Biochemist: Which surface of the Acinetobacter baumannii ExbD/TolR family protein does this nanobody cover?

The target sequence is: RAARTLVTMPPRPSTPPPTNEKPPEIIDVRIDAAGKVFWNNQQVSDRKALETLFQGVVAKKDQDQIKLKPDQMAEYKNVAMVMATAQRLGVTKIGIVSSN

The starting nanobody is: QVQLQESGGGLVEAGGSLRLSCLGSGLISSLFAMGWFRQAPGKEREFVASILTSSGFTNYADSVKGRFTISRDNAKNTVYLQMSSLKPEDTAVYYCAGFSRSGRFVWGQGTQVTVSS

Predicted complex (target, then binder):
Amino acid sequence: RAARTLVTMPPRPSTPPPTNEKPPEIIDVRIDAAGKVFWNNQQVSDRKALETLFQGVVAKKDQDQIKLKPDQMAEYKNVAMVMATAQRLGVTKIGIVSSN
Amino acid sequence: QVQLQESGGGLVEAGGSLRLSCLGSGLISSLFAMGWFRQAPGKEREFVASILTSSGFTNYADSVKGRFTISRDNAKNTVYLQMSSLKPEDTAVYYCAGFSRSGRFVWGQGTQVTVSS
Repeated sequence: RAARTLVTMPPRPSTPPPTNEKPPEIIDVRIDAAGKVFWNNQQVSDRKALETLFQGVVAKKDQDQIKLKPDQMAEYKNVAMVMATAQRLGVTKIGIVSSN
Repeated sequence: QVQLQESGGGLVEAGGSLRLSCLGSGLISSLFAMGWFRQAPGKEREFVASILTSSGFTNYADSVKGRFTISRDNAKNTVYLQMSSLKPEDTAVYYCAGFSRSGRFVWGQGTQVTVSS
């Protein structure tokens, strides 16, 4: 009887405890020719706000996927800065995609 | 939905201190972070500080680091900005902001901070 406590009997579908965590999403991050960064079409006003957004991604066990979409005219330094920032903060699902 | 209400703004002398509060109400669970931006006349709204709701991890603009401290009262859905060593260039309307994963910000109405020399 002690080995059959109600908590232990059916482990077969091992679902984790309920969580308030949102499921992973696909996030579009666009960099325009002037180096401005857009998170799902919302302009991010500075680098620290962008870091906060990335930290929200990292806080999830199953991270969101980030599609980085630099403009054809975007300078490499701006693309590299965004990629390096994401990687430094622990974003694991980020990749550059071609525009259109 | 989410509503943000700032308080605590006012007039203060340079070198002084002021504490801003931001009370969140409504669907707060839609936000993963809260923070502060500010806007001086004729300037763009700029980031000041943020705090993640789950971990409490903080970020600060370089211009305020070491002088401002953001904190959160977990029980009250309230975020504070403790400002010290205030300078005339800190004069601005301070806005509470909610960060959603979509990148869309939720804004409060703003509270004026004026630092006299």

Structural biologist: Mainly one face of a helix, from target K48 to A59, plus the neighbouring strand and loop around W39 and Q42. Numbering is sequential along each chain, rather than by an antibody scheme. All structures and effects here come from computation, not experiment.

Biochemist: Binder S29 in CDR1 has no steady contact, while F99 in CDR3 rests on target A49 and T52. With S29K and F99I, does the binder hold on any differently?

Structural biologist: Yes, it is predicted to hold far less well than the starting design. No reliable pose emerges, and this pair alone cannot show which mutation is responsible.

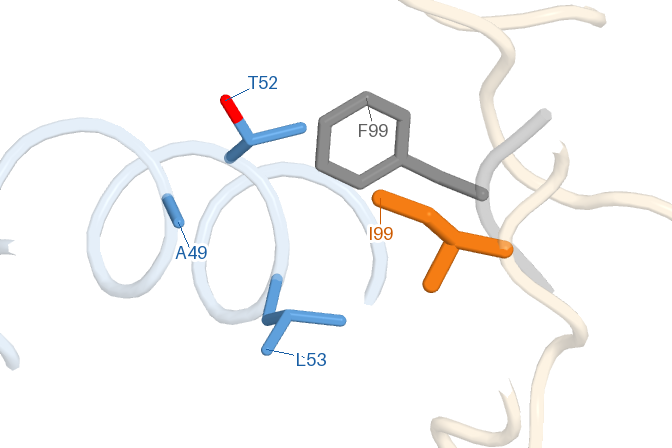
F99I beside target A49, T52 and L53, with the old side chain gray, the new one orange and target residues blue. These views use one predicted model apiece and draw its polar contacts as dashes; the text counts only contacts that most of the models share.

Biochemist: In CDR3, R104 lies against target Q42, and F105 has no stable partner. What's the effect of R104H with F105G?

Structural biologist: Strongly negative, in the prediction, with no dependable placement. Losing a ring and gaining a flexible glycine may loosen the loop, but the histidine could also matter.

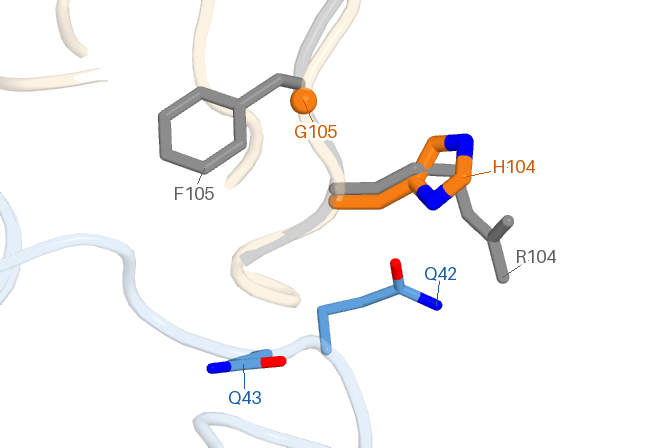
R104H and F105G with target Q42 and Q43.

Biochemist: How does F99I alone, over target A49 and T52, alter recognition?

Structural biologist: Predicted recognition worsens greatly, and the pose is again uncertain, so this mutation suffices without S29K. Isoleucine is still hydrophobic, but probably cannot cover the helix as a flat ring does.

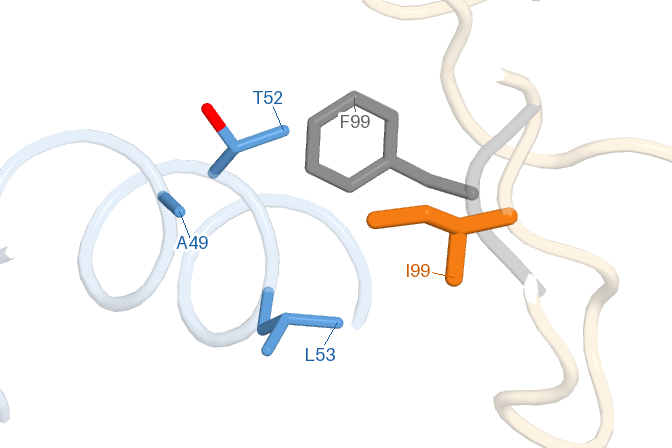
F99I laid onto the earlier design's pose, with target A49, T52 and L53.

Biochemist: Next door, binder S100 only grazes target L53. Does S100T change the hold?

Structural biologist: Yes, the modelled hold is better, making this the best design so far, and T100 is carried forward. It still only grazes L53, so contacts don't explain the gain; a branched side chain might steady the loop.

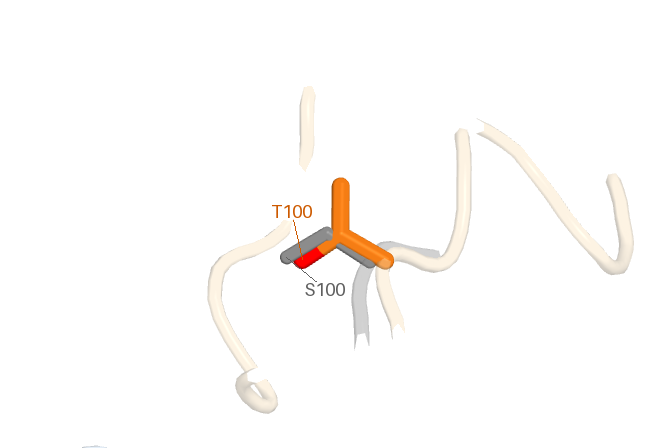
S100T, with no target residue close enough to draw.

Biochemist: Binder N59 in CDR2 hydrogen-bonds to target T52 and Q55. What does N59V do to binding?

Structural biologist: The computed effect is strongly negative, leaving no trustworthy pose. Valine's side chain cannot hydrogen-bond, which probably leaves these polar helix residues without their partner.

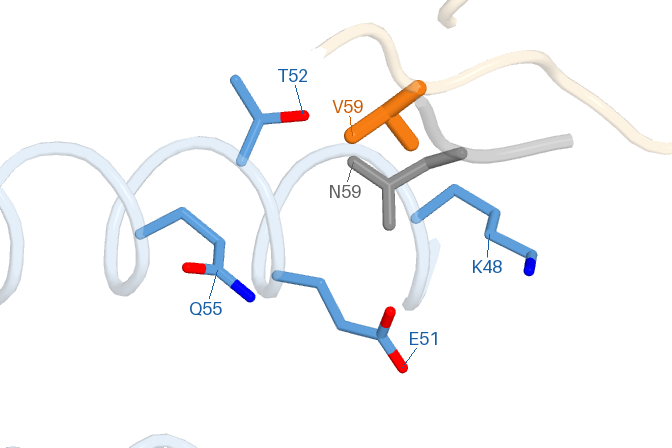
N59V with target K48, E51, T52 and Q55.

Biochemist: F32 in CDR1 sits on target T52, L53 and G56. How does F32Y affect recognition?

Structural biologist: It is predicted to be far worse, with no settled position for the binder. Glycine lets a ring come close to the helix, and that snug fit may leave no room for a hydroxyl.

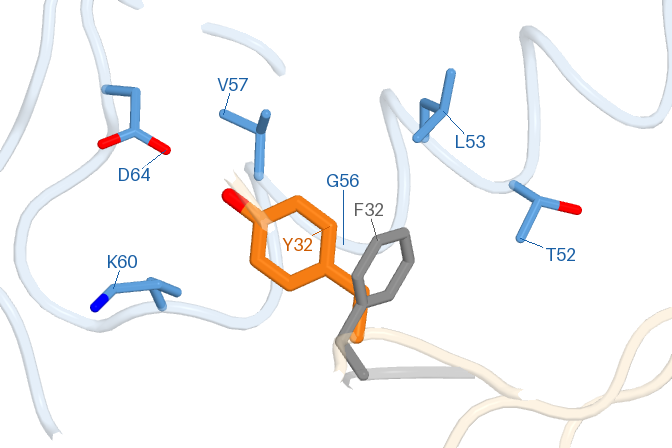
F32Y with target T52, L53, G56, V57, K60 and D64.

Biochemist: Binder S50 in CDR2 touches target T52 and hydrogen-bonds to it. Does S50N hold on any differently?

Structural biologist: Yes, the predicted hold is far weaker, and the pose is unreliable. Asparagine can hydrogen-bond too, but is probably too bulky so close to T52.

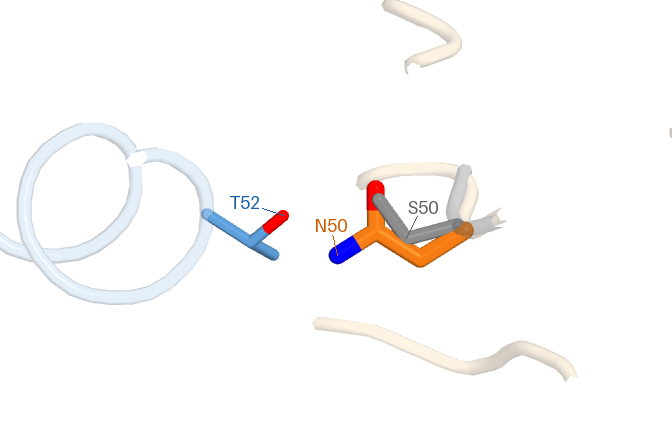
S50N laid onto the earlier design's pose, with target T52.

Biochemist: In the best design so far, R104 just brushes target Q42. What's the effect of R104G?

Structural biologist: Negative, by prediction. Glycine keeps that faint contact, so the interface offers little explanation; the loop may become too flexible.

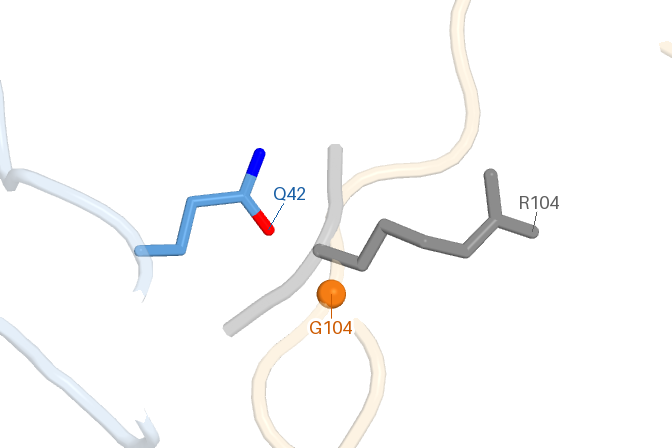
R104G with target Q42.

Biochemist: F57 in CDR2 leans on target Q55, and G103 in CDR3 skims target W39, Q42 and L53. How do F57L and G103R alter recognition?

Structural biologist: Modelled recognition worsens. L57 still meets Q55, R103 skims target W39, N40 and Q42, and binder F105 gains packing and a backbone hydrogen bond to Q42. But binder F99 leaves target A49, and R101 loses target W39 and K60. That suggests a rearranged CDR3, though neither mutation is isolated.

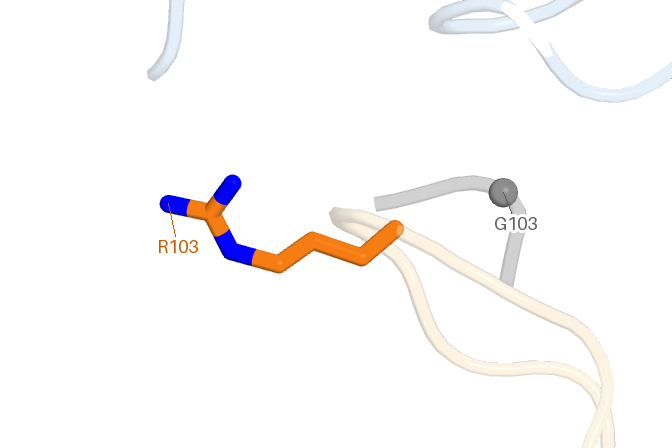
G103R, with the old binder laid onto the new pose and no target residue close enough to draw.

Biochemist: Binder S54 in CDR2 hardly reaches target A59. Does S54R change the hold?

Structural biologist: Not really; it is predicted to be about the same, and S54 stays. The arginine finds no lasting partner and probably faces solvent.

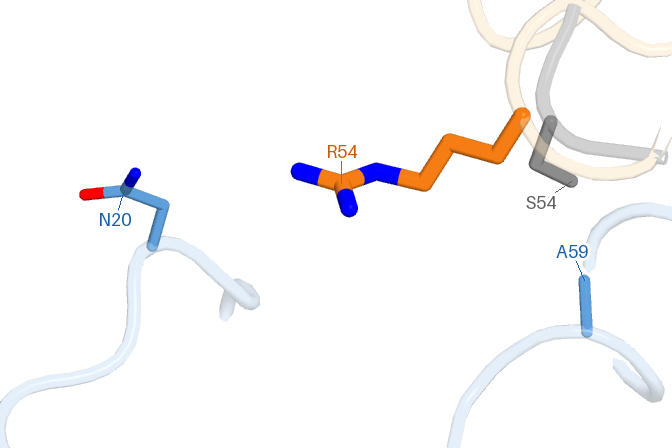
S54R with target N20 and A59.

Biochemist: Back to F99, on target A49 and T52. What's the effect of F99T?

Structural biologist: Strongly negative in the model, with no credible pose. Like isoleucine, threonine branches near the backbone and presumably lacks the ring's reach.

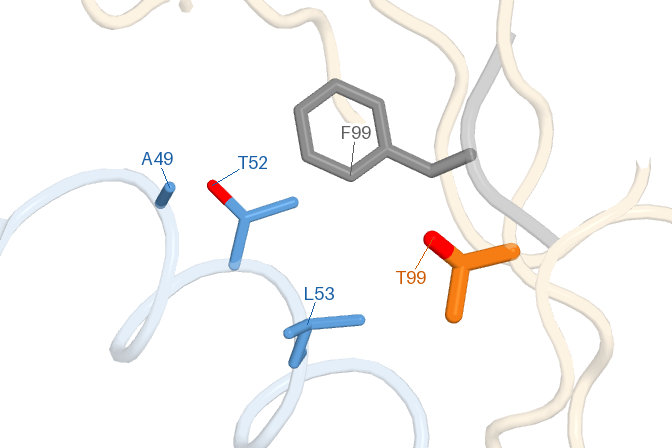
F99T with target A49, T52 and L53.

Biochemist: How is recognition altered by F32Y with F99V, changing the rings over target A49, T52, L53 and G56?

Structural biologist: It is computed to worsen greatly, and no firm pose appears. F32Y does that alone, so valine's share is unknown.

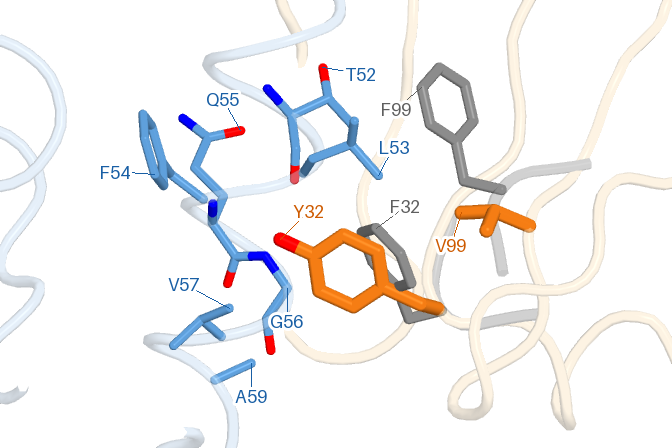
F32Y and F99V laid onto the earlier design's pose, with target T52 through V57 and A59.

Biochemist: R101 in CDR3 hydrogen-bonds through its backbone to target W39, bonds to the backbone of target G56, and lies along target K60. Does R101T hold differently?

Structural biologist: Yes, it is predicted to lose some hold. The pose shifts, and those contacts give way to a hydrogen bond from the threonine's backbone to K60. A short side chain probably cannot span this site.

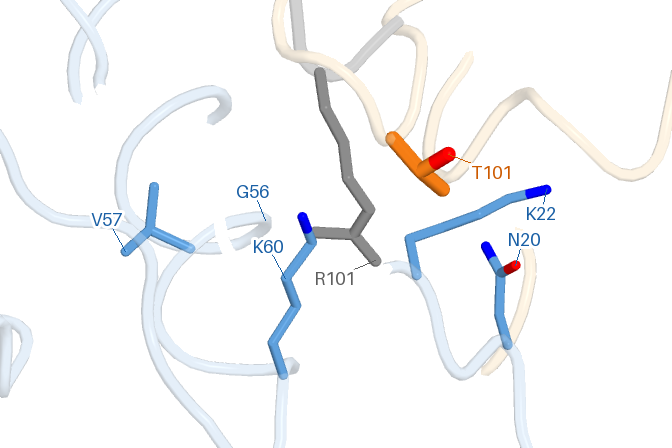
R101T with target N20, K22, G56, V57 and K60.

Biochemist: Its neighbour S102 lightly touches target W39 and N40. What's the effect of R101W, at that same site by K60, with S102G?

Structural biologist: Positive, in the prediction, and both are kept in the best design so far. W101 packs against target T19, K22, G56, A59 and K60, while the G102 backbone takes over bonding to W39. Binder F32 loses target L53, and F99 loses target A49. A broad, uncharged ring plausibly suits the lysines' hydrocarbon stems, and glycine may ease the turn, but the credit cannot be divided.

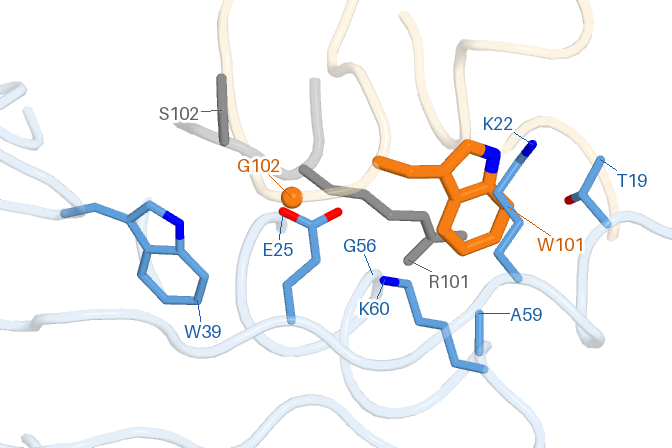
R101W and S102G with target T19, K22, E25, W39, G56, A59 and K60.

Biochemist: Binder F105 now has a glancing contact with target Q42. How does F105Y alter recognition?

Structural biologist: Predicted recognition improves, so Y105 joins the best design so far. It packs against Q42 and hydrogen-bonds to it through its own backbone. The hydroxyl therefore may help indirectly, by seating the ring better at this polar edge.

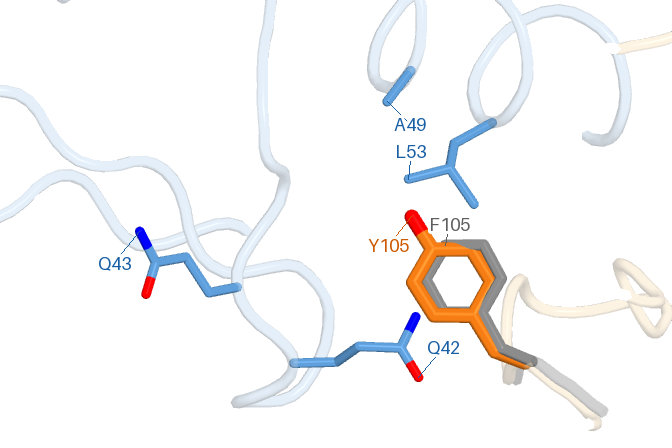
F105Y with target Q42, Q43, A49 and L53.

Biochemist: Binder S50 bonds to target T52, and Y105 to target Q42. Do S50T and Y105I change the hold?

Structural biologist: Yes, the modelled hold is far weaker. Both new residues keep those contacts, and W101 gains target N20, but backbone hydrogen bonds vanish from binder F47 to target S45 and from binder G103 to Q42. Either branched side chain might nudge its neighbours out of register.

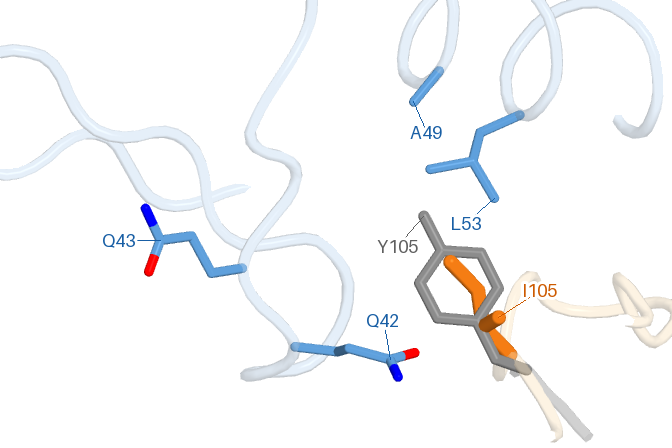
Y105I with target Q42, Q43, A49 and L53.

Biochemist: Binder F32 now covers target T52 and G56, with Y105 still on target Q42. What's the effect of F32L with Y105V?

Structural biologist: Strongly negative, as computed, without a convincing pose. Both trade a ring for a smaller aliphatic group, and either could cost the fit.

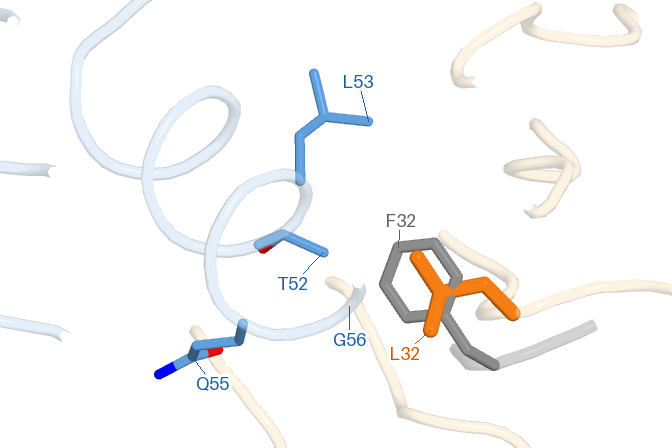
F32L with target T52, L53, Q55 and G56.

Biochemist: Binder G103 and Y105 both bond to target Q42 through their backbones. How do G103P and Y105H alter recognition?

Structural biologist: It is predicted to worsen greatly. The pose shifts, with P103 against target Q43 and H105 touching and hydrogen-bonding to target D46. Binder E44 loses its salt bridge to target K36, W101 leaves target K22, and G102 releases target W39. Proline's rigidity and missing backbone NH could explain this, though histidine may contribute.

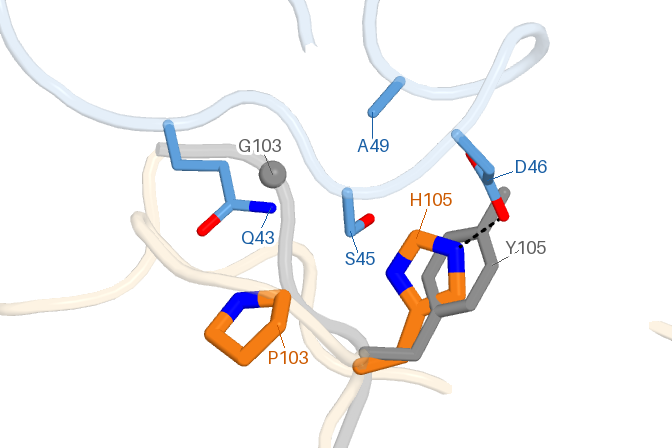
Y105H and G103P, with the old binder laid onto the new pose, near target Q43, S45, D46 and A49.

Biochemist: Does F32T, over target T52 and G56, hold on any differently?

Structural biologist: Yes, the expected hold is far weaker, with no reliable pose. Threonine probably leaves a gap where tyrosine seems to crowd, suggesting that this site selects for phenylalanine's shape.

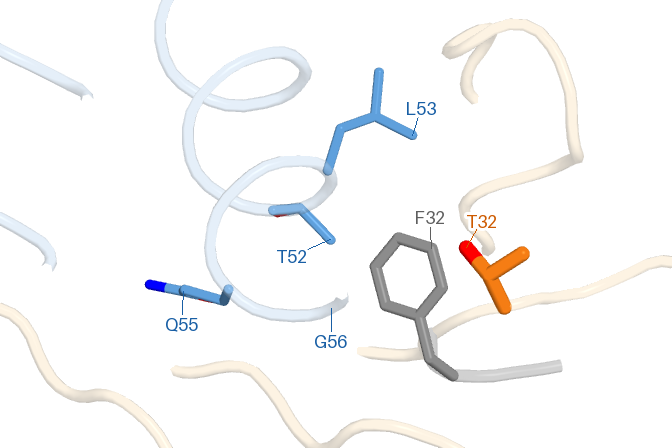
F32T with target T52, L53, Q55 and G56.

Biochemist: Which design is best overall?

Structural biologist: The one carrying S100T, R101W, S102G and F105Y. It has a confidently modelled interface and is predicted to bind far better than the start.

Its sequence is: QVQLQESGGGLVEAGGSLRLSCLGSGLISSLFAMGWFRQAPGKEREFVASILTSSGFTNYADSVKGRFTISRDNAKNTVYLQMSSLKPEDTAVYYCAGFTWGGRYVWGQGTQVTVSS

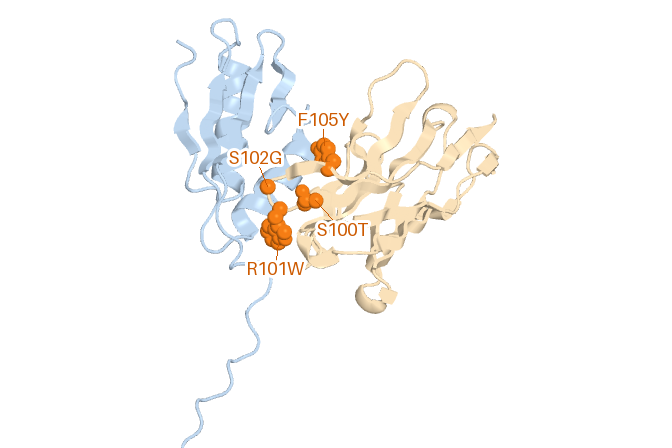
The final complex, with the target pale blue, the binder pale orange and side chains that differ from the start as orange spheres.

Biochemist: So what does this target want from a binder?

Structural biologist: The predictions favor a close fit around target T52: phenylalanines at binder positions 32 and 99, a small serine at 50, and a hydrogen-bonding asparagine at 59 that also reaches target Q55. Binder L52 and F57 cover Q55, and F47 covers target D46, K48 and A49. Binder E44 and D62 form salt bridges with target K36 and K48, though their importance is untested.

In CDR3, they favor threonine at 100, a broad tryptophan at 101 against target K22 and K60, glycines at 102 and 103 whose backbones bond to target W39 and Q42, arginine over glycine at 104, and tyrosine at 105 against Q42. They argue against shrinking the rings at 32 and 99, adding a hydroxyl at 32, enlarging 50, removing the polar group at 59 or shortening 101. Replacing G103 or Y105 also looks risky, though that evidence comes only from paired mutations.